Scientist: The target is a DNA or RNA helicase of superfamily II.

Target sequence: MDKPLVGLEDEYPLDLYCAYTFDQILVALGKHTEQKRSSFREGVLYLAEKKLDVFFVTLNKSEKDYSPSTMYQDYSISEELFHWQSQSRTTEESLTGQRYLNQVASDGKVLFFVREYKKEGAFASPFTCIGFADFQSHYGSAPISIVWKMKEPLPGFVMKKTVKV

Starting minibinder: MKFDSEQEMYAKLDELIHEFAESPSEETLKDIKEIVDQLTDAEFEAVLLVMSFMKIEEENKEILRKELEEHRAQ

In silico complex, binder last:
């Protein structure tokens, strides 16, 4: 029994492995996000005052994708390593790309929220907080593929194999 | 200049920074300043920090940094 309620850092009222709606995450991260809501896009959020990049990942894209070559671009490599792709326009040389690549050197933080499906029934599925991560390695450009080292182990639903063959 | 999202704003800012670094012009600088005027102080400082990591023409990068700092100080 016993959902472990492991708080992130003191200034983040969010718990590791707990599920949150998108709106709950925005509120927890502060009013700055609300003032910039019109520029907010699914998948990435940057909060400069916190030096924080927040990534929102849906592991299963769509049930409409029938092709075996429709692979997830965001997936666990191990309990500690998570593979993630930037937006397709993000180059290594761009402002955003350089922020990701130099995350550790710039004392930035990266926080992941992950869900299996975009919707369950009539409602958007909530996101599970899987915690902070640090840049480990990358390859490619536009998009950049990045391996993030998670501060805490990835939960079972993220570790679940989506490639069954 | 208006944007539908922050991601579009940063993408445009990035394009203009690279354009300025390659071929400086007053019109490009003006467009950069218009975007910078929409940034909070924290966002502006973050742009300057990330610019320091960018691999663009160093002389023009320094010119741009000075112009933006002077503009911000008004």

Colleague: The structures and effects discussed here are computed predictions, plausible but unconfirmed by measurement.

Scientist: The first step is Ile17Tyr, in the binder's first helix. What happens?

Colleague: Predicted affinity falls sharply. Ile17 rests against the target's Leu95, whereas the tyrosine variant has no reliable bound arrangement. The larger ring probably cannot fit where isoleucine meets that leucine.

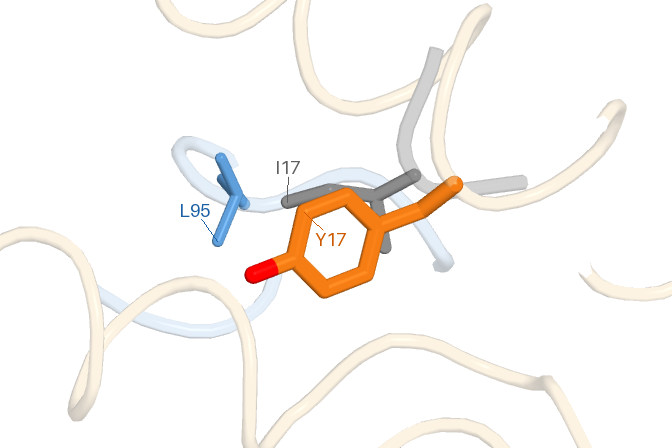
Ile17Tyr overlaid on the earlier pose, with the old side chain in gray, the new one in orange and target Leu95 in blue. In every panel, a dashed line is a polar contact in that particular model; the text goes by what most predictions agree on, which may be fewer bonds.

Scientist: What about Phe53Leu, in the binder's third helix?

Colleague: It is computed to be strongly unfavorable. Phe53 lies against target Asn102 and Ala105, and leucine keeps only Asn102. Though still hydrophobic, it seems too small to cover the same patch.

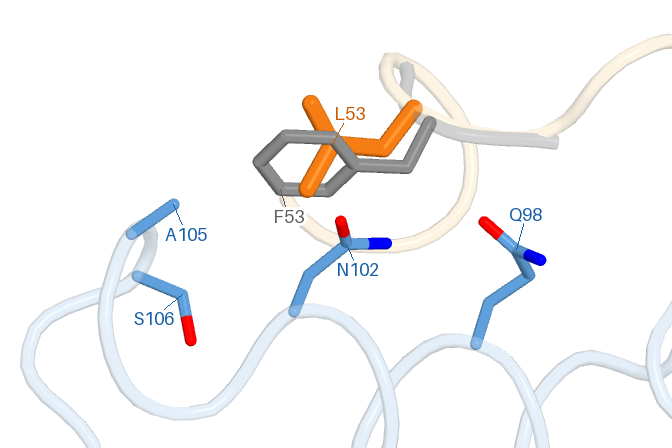
Phe53Leu with target Gln98, Asn102, Ala105 and Ser106.

Scientist: And Ala11Asp in the first helix, with Ile35Val in the second?

Colleague: Computed binding goes down. Ala11 only grazes target Arg89, while the aspartate hydrogen-bonds to target Ser39 and the binder sits differently. Neither side chain at position 35 keeps a contact with the target. The loss could come from either substitution.

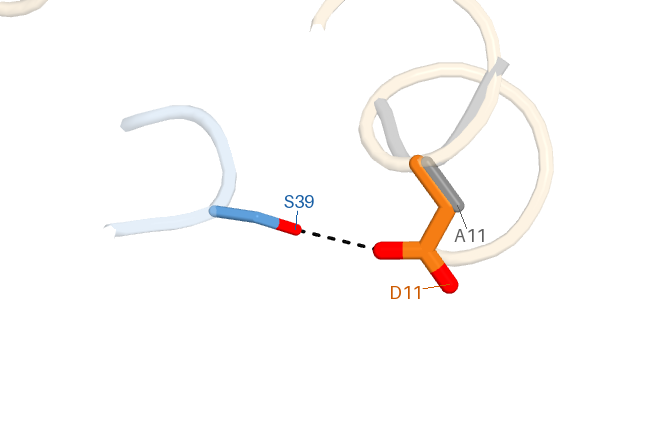
Ala11Asp and target Ser39, with the old binder overlaid on the new pose.

Scientist: What does Lys55Pro do, in the loop after the third helix?

Colleague: Predicted affinity rises, and this becomes the baseline. Lysine has no lasting partner, but proline settles against target Glu93 and Gln98. Binder Tyr10 also gains contact with target Tyr46, and binder His18 with target Glu93. Proline restricts the backbone, so it may hold the loop in a shape that fits this surface.

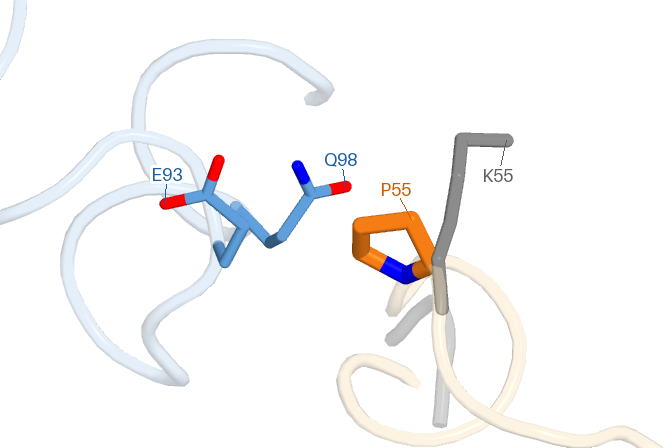
Lys55Pro with target Glu93 and Gln98.

Scientist: How does Met54Leu fare, next door in that loop?

Colleague: The predicted effect is about neutral, and the baseline keeps methionine. Both side chains touch target Leu95 and Gln98, suggesting that either hydrophobic shape serves. Binder His18 loses its contact with target Glu93 at no evident cost.

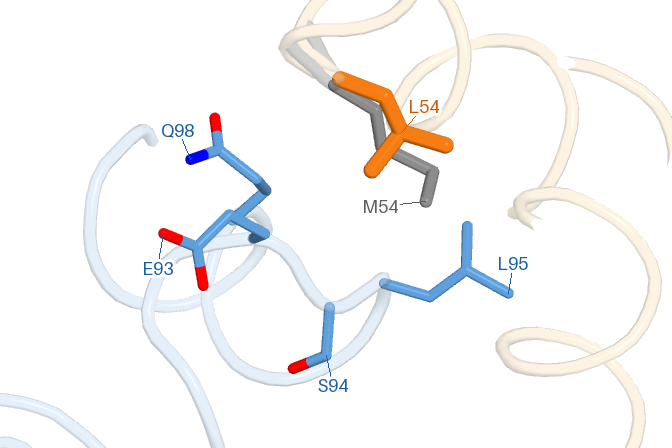
Met54Leu beside target Glu93, Ser94, Leu95 and Gln98.

Scientist: Suppose the first helix takes both Glu6Pro and Leu13Arg?

Colleague: Computed binding goes down steeply. In the baseline, Glu6 forms salt bridges with target Lys31 and Lys36, and Leu13 touches target Leu95. The variant cannot be placed with confidence. Proline could disturb the helix, and arginine brings charge to a hydrophobic contact, but their effects are not separated.

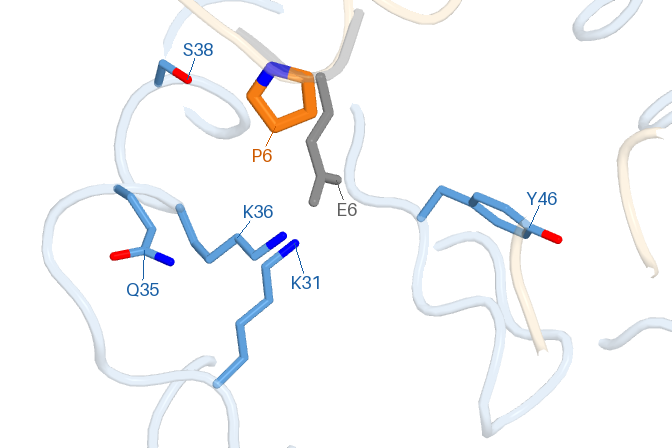
Glu6Pro overlaid on the earlier pose, with target Lys31, Gln35, Lys36, Ser38 and Tyr46.

Scientist: What comes of Asp14Val, in the same helix?

Colleague: The predicted effect is strongly negative. Asp14 nestles against target Ser94 and Leu95 and hydrogen-bonds to the Leu95 backbone. With valine, no dependable complex emerges. Its side chain cannot accept that hydrogen bond, which may be part of the reason.

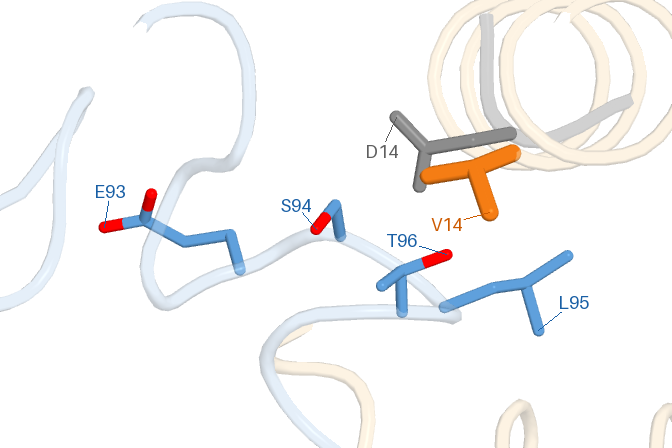
Asp14Val overlaid on the earlier pose, with target Glu93, Ser94, Leu95 and Thr96.

Scientist: And Ala42Ser, early in the third helix?

Colleague: That is computed to be unfavorable. Alanine and serine both sit against target Ala48 and Glu49, so the contacts do not explain the loss. Serine's greater polarity or weaker preference for helices might contribute.

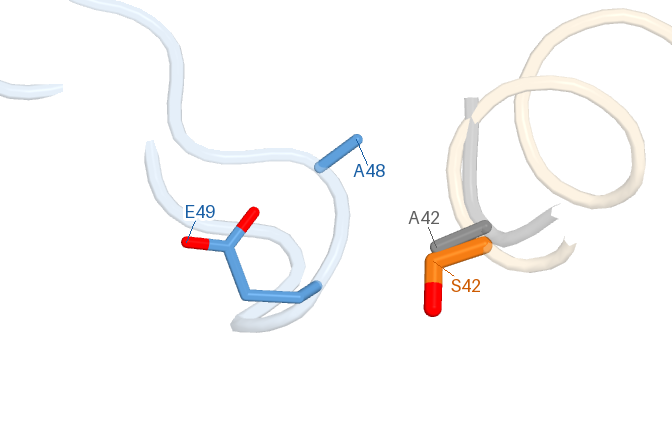
Ala42Ser with target Ala48 and Glu49.

Scientist: What if Tyr10Phe in the first helix comes with Pro55Gly in the loop?

Colleague: Predicted affinity falls a long way. Phenylalanine preserves the contact with target Tyr46, but glycine gives up proline's contacts with target Glu93 and Gln98, and binder His18 also leaves Glu93. A more flexible loop is a plausible cause, although the missing tyrosine hydroxyl may matter too.

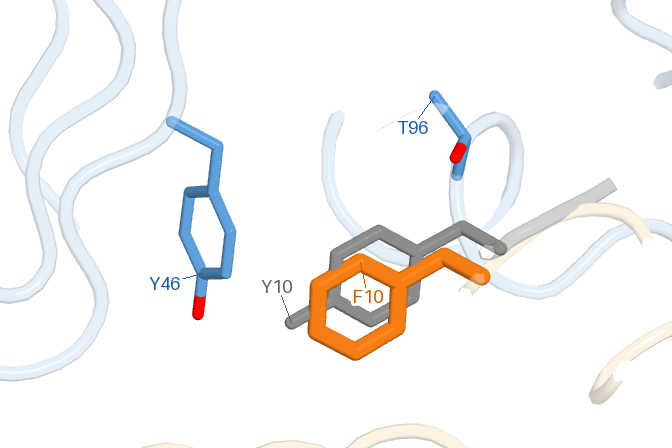
Tyr10Phe with target Tyr46 and Thr96.

Scientist: How about Asp14Glu, in the first helix?

Colleague: It is computed to be highly unfavorable. Glutamate still touches target Ser94 and Leu95, but trades the hydrogen bond to the Leu95 backbone for bonds to target Thr96 and its backbone. Binder Tyr10 and Val47 gain contact with Leu95, while binder Ile17 loses it. With the charge unchanged, this suggests that aspartate's exact reach matters more than added contacts.

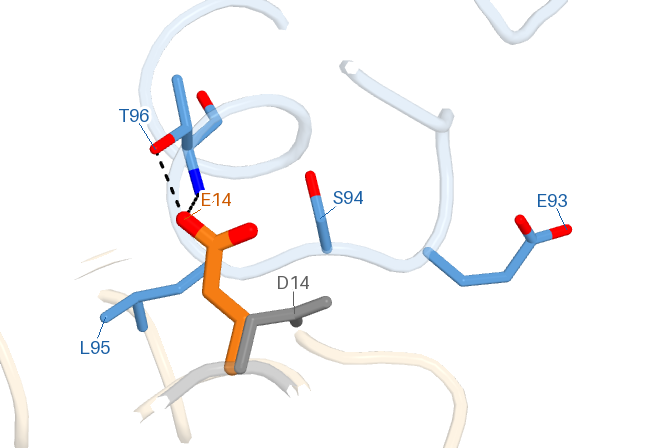
Asp14Glu with target Glu93, Ser94, Leu95 and Thr96.

Scientist: What follows from Gln7Arg in the first helix plus Ala42Arg in the third?

Colleague: The predicted effect is large and negative. Gln7 lies against target Glu42 and Val44, and binder Ala42 against target Ala48 and Glu49. Despite those nearby acidic groups, the double arginine variant finds no convincing placement. Bulk at either site may outweigh any charge attraction.

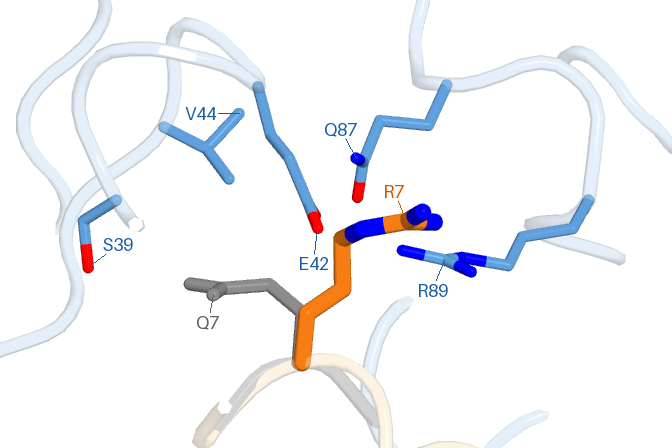
Gln7Arg overlaid on the earlier pose, with target Ser39, Glu42, Val44, Gln87 and Arg89.

Scientist: And Phe53Asp, in the third helix?

Colleague: Computed binding goes down sharply. The ring that covers target Asn102 and Ala105 gives way to a short, charged group, and the binder's position becomes uncertain. Together with the leucine result, this points to a need for a broad nonpolar face.

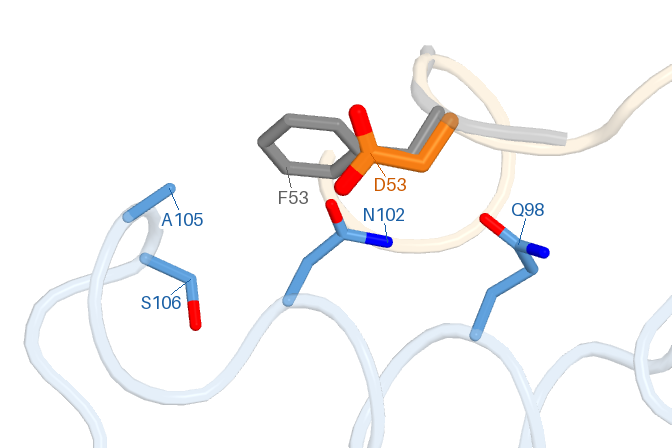
Phe53Asp overlaid on the earlier pose, with target Gln98, Asn102, Ala105 and Ser106.

Scientist: The next step pairs Glu43Tyr and Met51Leu, both in the third helix. What is the result?

Colleague: Predicted affinity falls substantially. Glu43 touches target Ala48; tyrosine keeps that contact, reaches target Tyr46 and hydrogen-bonds to its backbone. Binder Ala46 also closes in on Tyr46, but binder Tyr10 loses it. Leu51 lacks methionine's faint contact with target Leu95. Displacing Tyr10 may be costly, though neither substitution can be singled out.

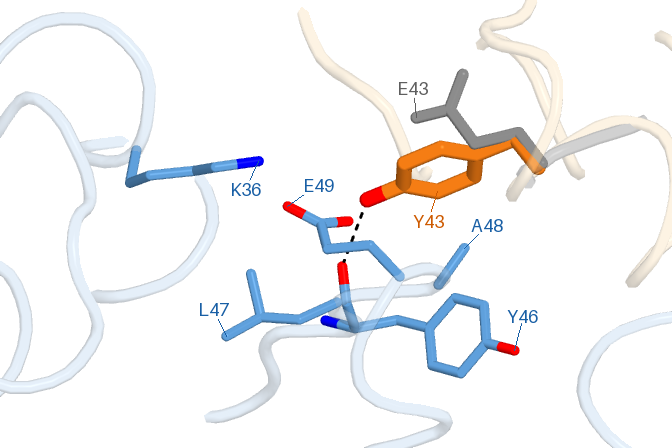
Glu43Tyr with target Lys36, Tyr46, Leu47, Ala48 and Glu49.

Scientist: What about Glu6Gln in the first helix with Ala46Ser in the third?

Colleague: Computed binding goes up, and both join Pro55 in the baseline. Gln6 exchanges the salt bridges to target Lys31 and Lys36 for contact with target Tyr46 and a hydrogen bond to its backbone. Where binder Ala46 only brushes that tyrosine, serine sits against it and forms a hydrogen bond. Engaging Tyr46 from two helices may be worth more than the salt bridges, but the credit belongs to the pair.

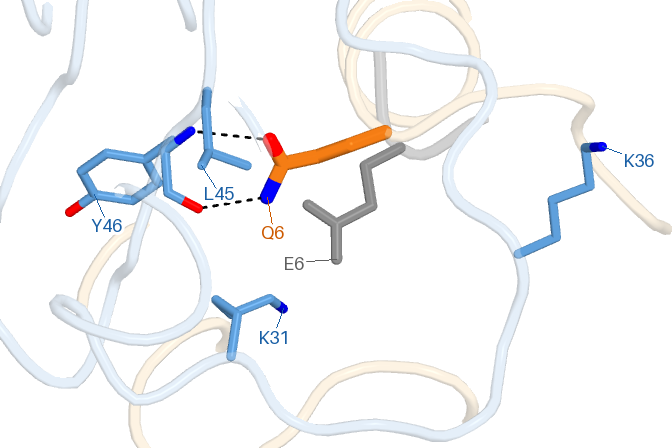
Glu6Gln with target Lys31, Lys36, Leu45 and Tyr46.

Scientist: How does Val50Trp do, in the third helix?

Colleague: Its predicted effect is strongly negative. Valine fits among target Leu95, Gln98 and Arg99; tryptophan loses Gln98 and reaches target Tyr46. Binder Tyr10 and Ser46 lose their packing against that tyrosine, and binder His18 loses a hydrogen bond to the target's Glu93 backbone. Binder Gln7 gains a bond to the target's Val44 backbone, and binder Phe53 meets Gln98, but the large ring apparently crowds out more useful interactions.

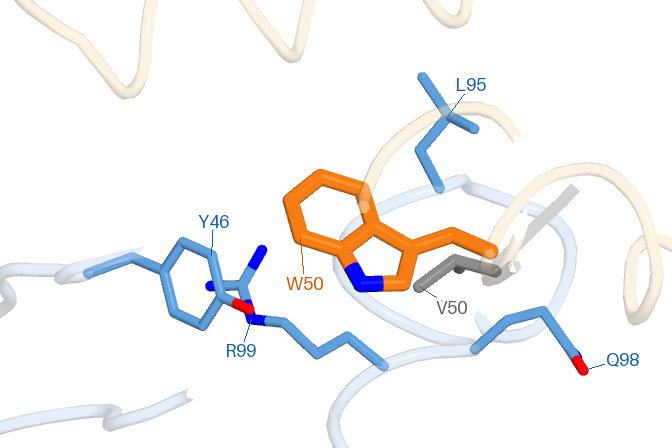
Val50Trp with target Tyr46, Leu95, Gln98 and Arg99.

Scientist: And Gln7Arg together with Ala11Glu, in the first helix?

Colleague: The pair is computed to be very unfavorable. In the baseline, Gln7 meets target Glu42 and Val44, and Ala11 skims target Arg89. The variant has no trustworthy bound structure. Longer, charged side chains may not fit here, but either substitution could be responsible.

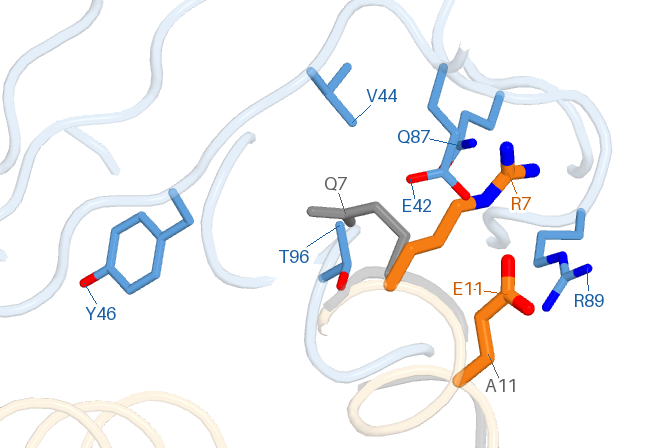
Gln7Arg and Ala11Glu overlaid on the earlier pose, with target Glu42, Val44, Tyr46, Gln87, Arg89 and Thr96.

Scientist: Which design comes out best overall?

Colleague: The one carrying Glu6Gln, Ala46Ser and Lys55Pro. Its predicted affinity is far above that of the starting design, and its interface is modelled with confidence.

Final sequence: MKFDSQQEMYAKLDELIHEFAESPSEETLKDIKEIVDQLTDAEFESVLLVMSFMPIEEENKEILRKELEEHRAQ

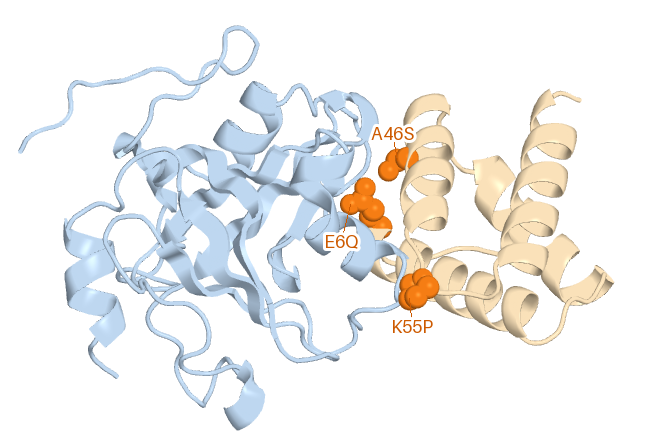
The final complex, with the target in pale blue, the binder in pale orange and the side chains from Glu6Gln, Ala46Ser and Lys55Pro as orange spheres.

Scientist: So what does this target want from a binder?

Colleague: The predictions favor a close fit around two target residues, Leu95 and Tyr46. Around Leu95, that means aliphatic side chains at binder positions 13, 17, 47 and 50, methionine or leucine at 54, and aspartate at 14 to reach the target's backbone. Nearby, they favor phenylalanine at 53 over target Asn102 and Ala105, and proline at 55 against target Glu93 and Gln98.

Around target Tyr46, the favored arrangement combines the ring of binder Tyr10 with neutral hydrogen-bonding side chains, Gln6 and Ser46. On either side, binder Gln7 meets target Glu42 and Val44, and alanine is preferred to serine at binder position 42.

The predictions argue against large aromatics at binder positions 17 and 50, smaller or charged replacements for Phe53, and valine or even glutamate at 14. Arginine at 7, 13 or 42 and glycine at 55 are also suspect, though each appears only alongside another substitution. New contacts alone are a poor guide, since several variants gain them while losing existing ones around target Leu95 or Tyr46, and their predicted affinity falls.